Student: The target is a bacterial tRNA-binding domain-containing protein, with this sequence: MTITFEDFEKVDVRVGRVIEVEDFPKARNPAFKLKIDFGPEIEVKTSSVQAVGAHTKEELEGMLVCCVVNFPPKKVADFVSEVLTLGFKNTQGIGWVLITPAKGSVDLGSKLS

The starting design is a 94-residue minibinder: GELEEKELTEEEAEELYNNVVERLKEIGLEEDFSGYLLNIRNQFAKKNYKGKILFEIIEGMFEGVKEVEEEKREDAYKVVLKFKEDLEKVLKSR

Where do they meet?

Tutor: Mainly at the target loop from Phe24 to Pro30. On binder helix 2, Asp32, Tyr36 and Asn39 hydrogen-bond to this loop, while Leu38 rests against target Pro30 and Ile94. On helix 3, Glu56 and Ile57 cover target Pro25, and Glu59 pairs with target Lys26. All structures and binding effects here are computed, not measured, and may be mistaken.

Student: With that design as the reference, is the E56Y, G64E variant a weaker or stronger partner?

Tutor: Much weaker, in the prediction. Binder Glu56 lies against target Pro25, while Gly64 has no regular partner. The variant cannot be placed reliably, so neither substitution can be singled out.

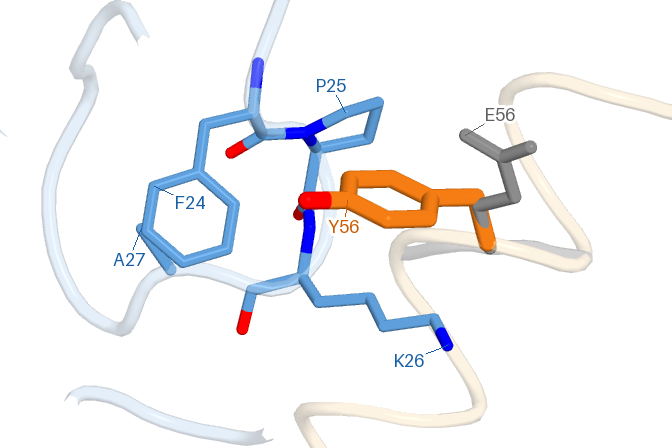
E56Y overlaid on the reference pose, with the old side chain gray, the new one orange, and target Phe24, Pro25, Lys26 and Ala27 blue. Throughout, dashed lines are the polar contacts of just the one model drawn; the text goes by what most predictions agree on, which may be fewer bonds.

Student: Would the binder bind better or worse after L38W and G64W?

Tutor: Worse, as modelled. Trp38 keeps leucine's contacts with target Pro30 and Ile94 and adds Val52, while Trp64 newly reaches target Arg28. These added contacts do not explain the decline.

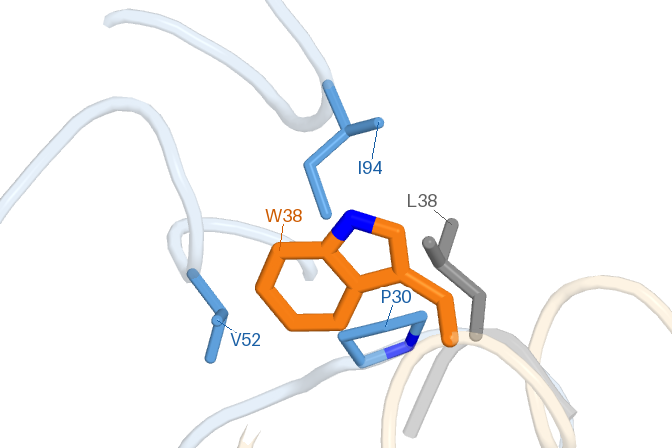
L38W beside target Pro30, Val52 and Ile94.

Student: If E56R and E67P were made, would you call the result stronger or weaker?

Tutor: Far weaker, by prediction. In the reference, Glu56 meets target Pro25 and Glu67 grazes target Arg28; the variant has no dependable placement. Arginine might repel target Lys26, and proline might distort helix 3.

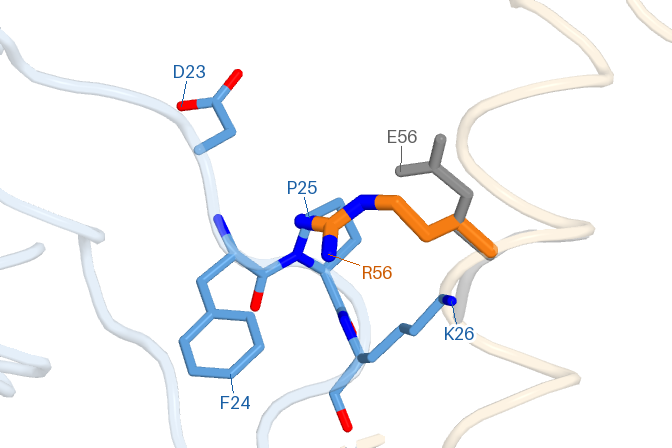
E56R overlaid on the reference pose, near target Asp23, Phe24, Pro25 and Lys26.

Student: G35W with Y36D: keep or toss, binding-wise?

Tutor: Toss; predicted binding worsens sharply, and the binder's position becomes uncertain. Aspartate removes the ring lying against target Ala27 and Arg28, while tryptophan may not fit where Gly35 skims the loop.

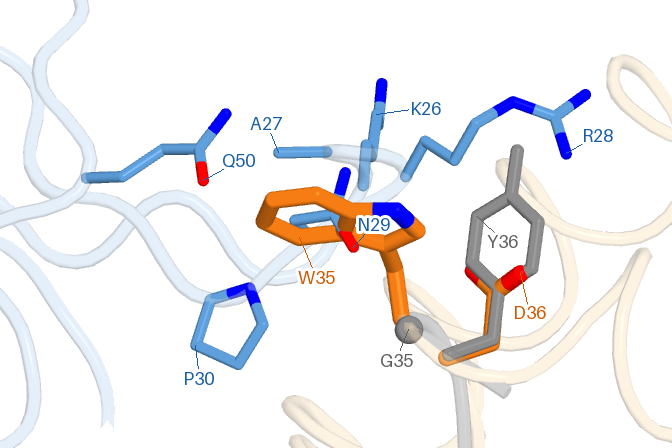
G35W and Y36D overlaid on the reference pose, along target Lys26 through Pro30.

Student: Is the E56F, I57F variant a weaker or stronger partner?

Tutor: Much weaker, the prediction suggests, with no clear arrangement on the target. Both original side chains touch target Pro25. Aromatic rings often suit proline, but these two may be too bulky here.

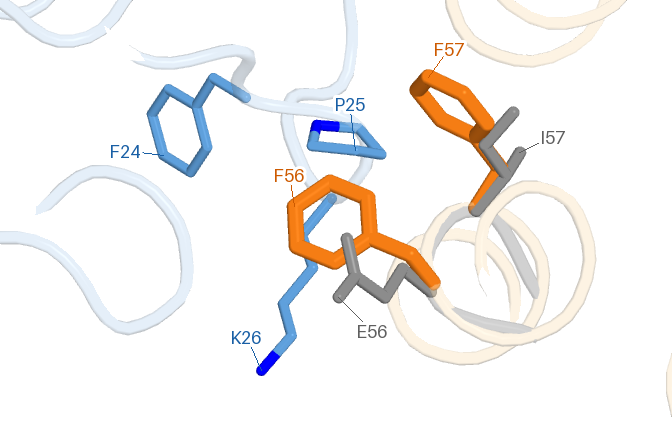
E56F and I57F overlaid on the reference pose, near target Phe24, Pro25 and Lys26.

Student: Would binding be better or worse after L38I and N42M?

Tutor: Worse, as computed. Met42 settles against target Pro30 and Val52, which Asn42 only brushes. Ile38, however, keeps target Pro30 and loses Ile94, which may outweigh that gain.

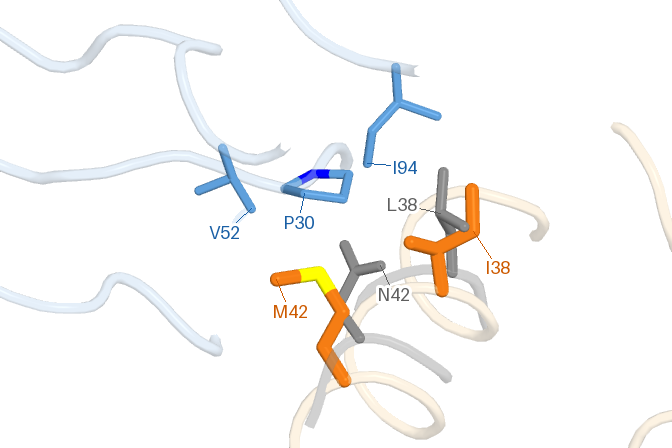
N42M and L38I beside target Pro30, Val52 and Ile94.

Student: If Y36M and I57M were made, would the binder be stronger or weaker?

Tutor: Far weaker is the expectation, and the new contacts are uncertain. Flexible methionines may be poor replacements for Tyr36's flat ring against target Ala27 and Arg28, and Ile57's branched shape against target Pro25.

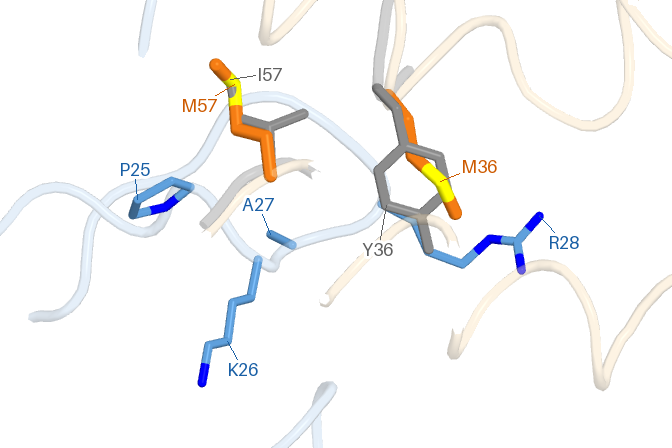
Y36M and I57M with target Pro25, Lys26, Ala27 and Arg28.

Student: Q43F with E71S: keep or toss?

Tutor: Keep; predicted binding improves, and this becomes the reference. On helix 2, Gln43 has no lasting contact, whereas Phe43 lies against target Asp23 and Pro25. Binder position 71, on helix 4, has no partner either way. The ring covering proline's nonpolar surface is therefore the likelier cause, though the substitutions are not tested separately.

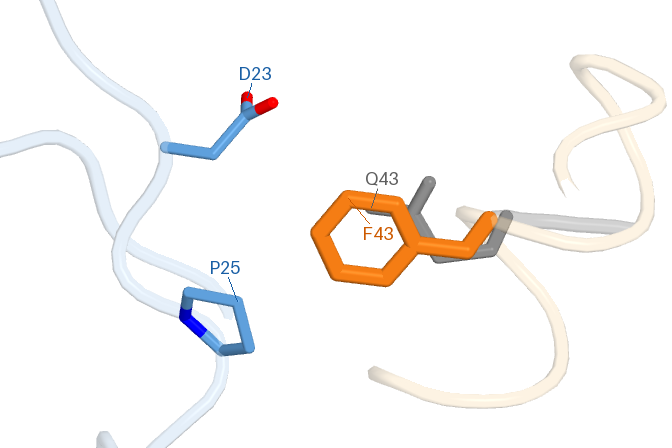
Q43F beside target Asp23 and Pro25.

Student: Is the F43L, G60E variant a weaker or stronger partner?

Tutor: Much weaker, as modelled, with no trustworthy placement. Leucine removes the ring against target Asp23 and Pro25. Glutamate might attract target Lys26, but Gly60 already brushes that residue, so room may be short.

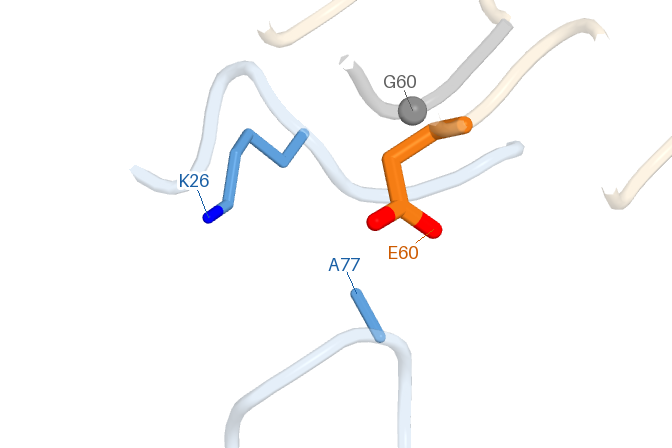
G60E with target Lys26 and Ala77.

Student: Would it bind better or worse after N42V and K46E?

Tutor: Better, by prediction, so both join the reference. Where polar Asn42 makes only glancing contact, Val42 nestles against target Pro30 and Val52, plausibly suiting that nonpolar patch. Binder position 46 has no steady partner before or after, although its charge reversal could contribute.

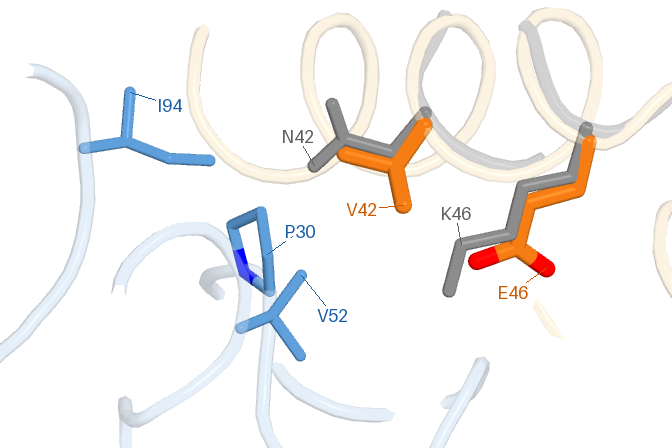
N42V and K46E with target Pro30, Val52 and Ile94.

Student: If N39W and G60E were made, would you call the result stronger or weaker?

Tutor: Far weaker, as computed, with no settled arrangement. In the current reference, Asn39 touches target Pro30 and hydrogen-bonds to the backbone of target Pro25, rather than Ala27 as at the start. Tryptophan probably cannot reproduce that fit, but G60E is again a suspect too.

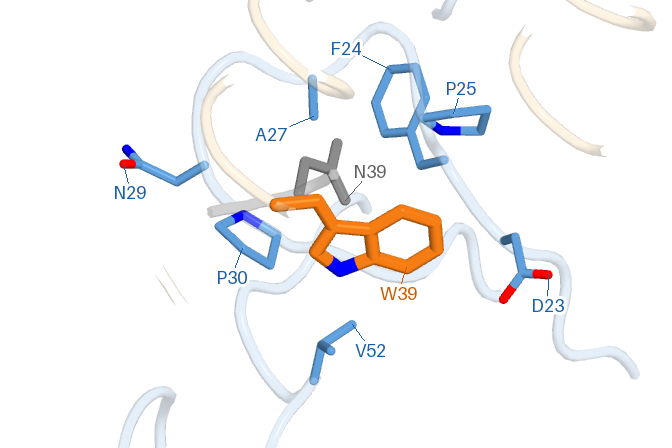
N39W among target Phe24, Pro25, Ala27, Asn29 and Pro30.

Student: N39I with E56L: keep or toss?

Tutor: Toss; modelled binding worsens greatly. Leu56 touches target Pro25 and Lys26, as Glu56 now does. Ile39 meets target Asn29 and Pro30 but cannot make asparagine's hydrogen bond, suggesting that this polar link matters.

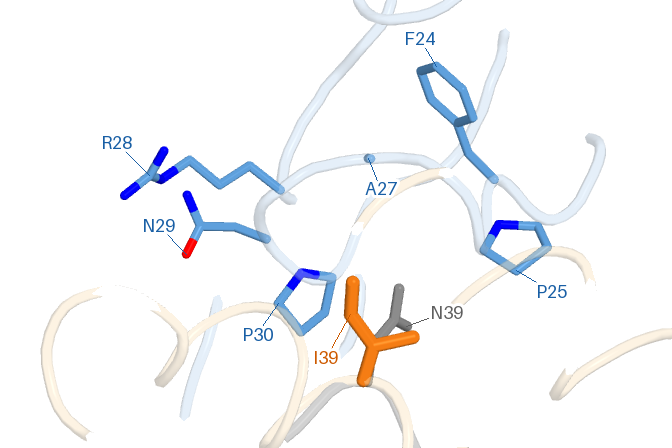
N39I near target Pro25, Ala27, Asn29 and Pro30.

Student: Is the A45K, K89E variant a weaker or stronger partner?

Tutor: Apparently neither; predicted binding is similar, and the reference stays. Neither position, on helices 2 and 4 respectively, engages the target consistently before or after.

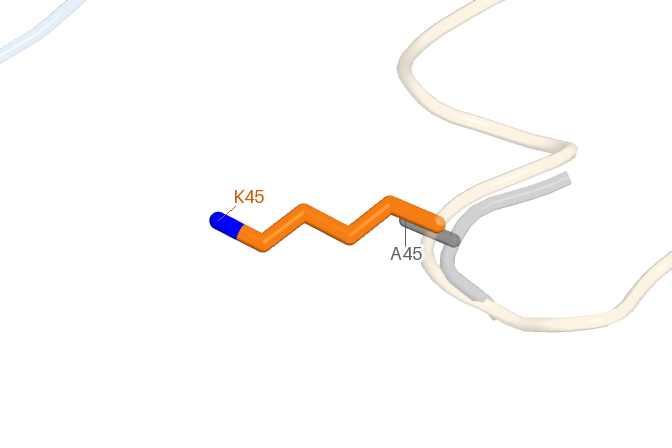
A45K, with no target residue close enough to be drawn.

Student: Would binding be better or worse after I57Y and E59R?

Tutor: Far worse, in the prediction. Tyr57 still touches target Pro25, but Arg59 replaces the salt bridge to target Lys26 with a meeting of like charges, a likely penalty. Binder Val42 also loses target Pro30 and Val52, and binder Phe43 loses target Asp23.

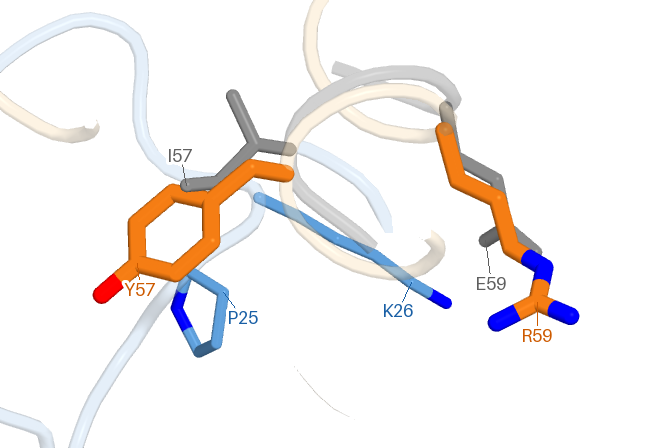
E59R and I57Y beside target Pro25 and Lys26.

Student: If F43I and E56D were made, would the binder be stronger or weaker?

Tutor: Weaker, as modelled. Asp56 retains target Pro25 and Lys26, but Ile43 loses phenylalanine's hold on target Asp23 and Pro25. Binder Ile53 gains contact with target Pro25, and binder Glu67 forms a salt bridge to target Arg28, apparently without compensating.

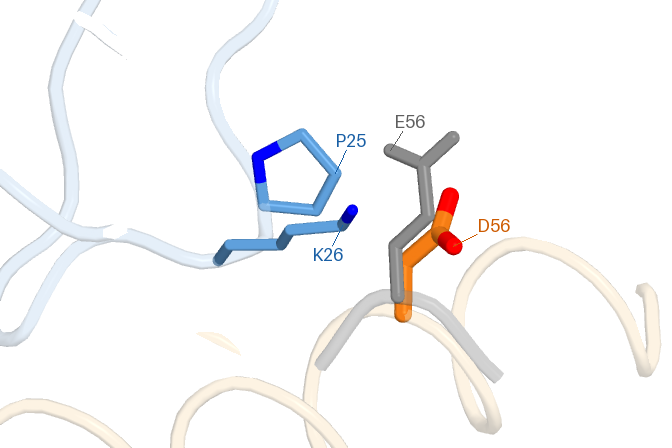
E56D beside target Pro25 and Lys26.

Student: E56Q with G60Q: keep or toss?

Tutor: Toss; expected binding falls steeply, and the new contacts cannot be read reliably. Gln56 removes a negative charge beside target Lys26, while Gln60 adds bulk where glycine just reaches that lysine. Either could be responsible.

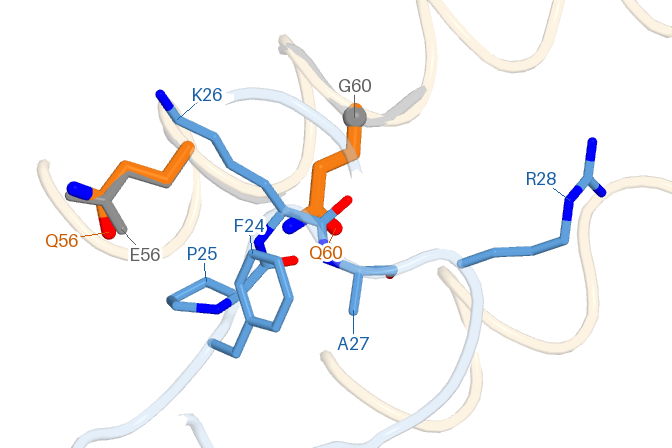
E56Q and G60Q overlaid on the reference pose, along target Phe24 through Arg28.

Student: Is the L38Y, E67A variant a weaker or stronger partner?

Tutor: Much weaker, by prediction. Tyr38 still meets target Pro30 and Ile94, and Ala67 grazes target Arg28 as glutamate does, so the contacts leave this drop unexplained.

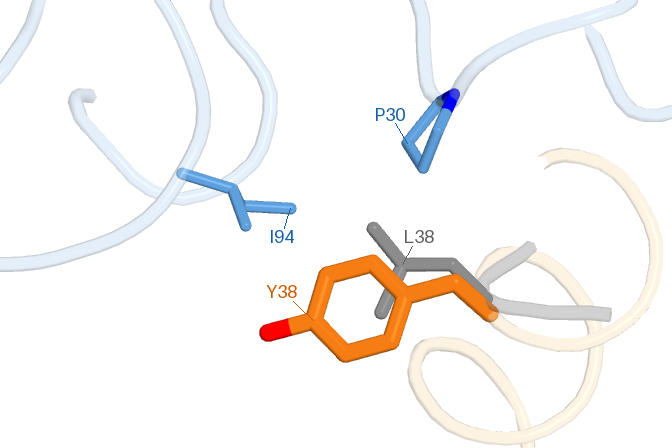
L38Y beside target Pro30 and Ile94.

Student: Would it bind better or worse after V20A and G35S?

Tutor: Far worse, as computed. Where Gly35 only skims the loop, Ser35 presses against target Arg28 and Asn29 and hydrogen-bonds to the Arg28 backbone. Yet binder Tyr36 loses target Ala27, so even a small side chain may disturb the fit. Position 20, on helix 1, stays outside the interface, though alanine could loosen the binder's fold.

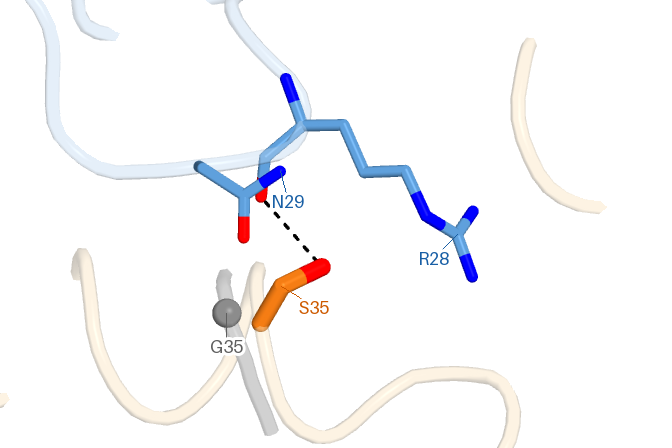
G35S beside target Arg28 and Asn29.

Student: Which design comes out best overall?

Tutor: The one carrying N42V, Q43F, K46E and E71S, which has a confidently modelled interface and is predicted to bind far better than the start: GELEEKELTEEEAEELYNNVVERLKEIGLEEDFSGYLLNIRVFFAEKNYKGKILFEIIEGMFEGVKEVEESKREDAYKVVLKFKEDLEKVLKSR

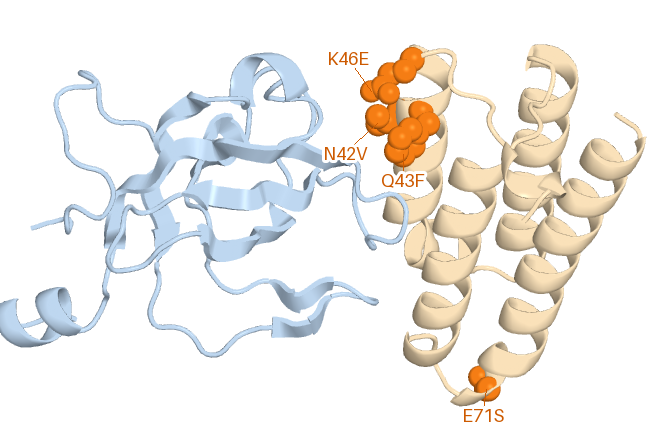
The final complex, with the target pale blue, the binder pale orange, and side chains that differ from the start as orange spheres.

Student: So what does this target want from a binder?

Tutor: The predictions favor well-fitted nonpolar cover for the loop's two prolines. Binder Leu38 and compact Val42 cover target Pro30, reaching target Ile94 and Val52 respectively, while aromatic Phe43 and branched Ile57 cover target Pro25.

They also favor keeping the binder's polar anchors: backbone hydrogen bonding from Asp32 and Tyr36 to target Arg28, with the tyrosine ring alongside, and Asn39's small amide against the loop backbone. Target Lys26 appears to prefer acidic neighbours at binder positions 56 and 59, with Glu59 supplying the salt bridge.

They disfavor variants that add side chains at binder Gly35 or Gly60, put large rings at 38, 39, 56 or 57, or bring positive charge near target Lys26. Because the substitutions come in pairs, each of these single-position preferences remains an inference.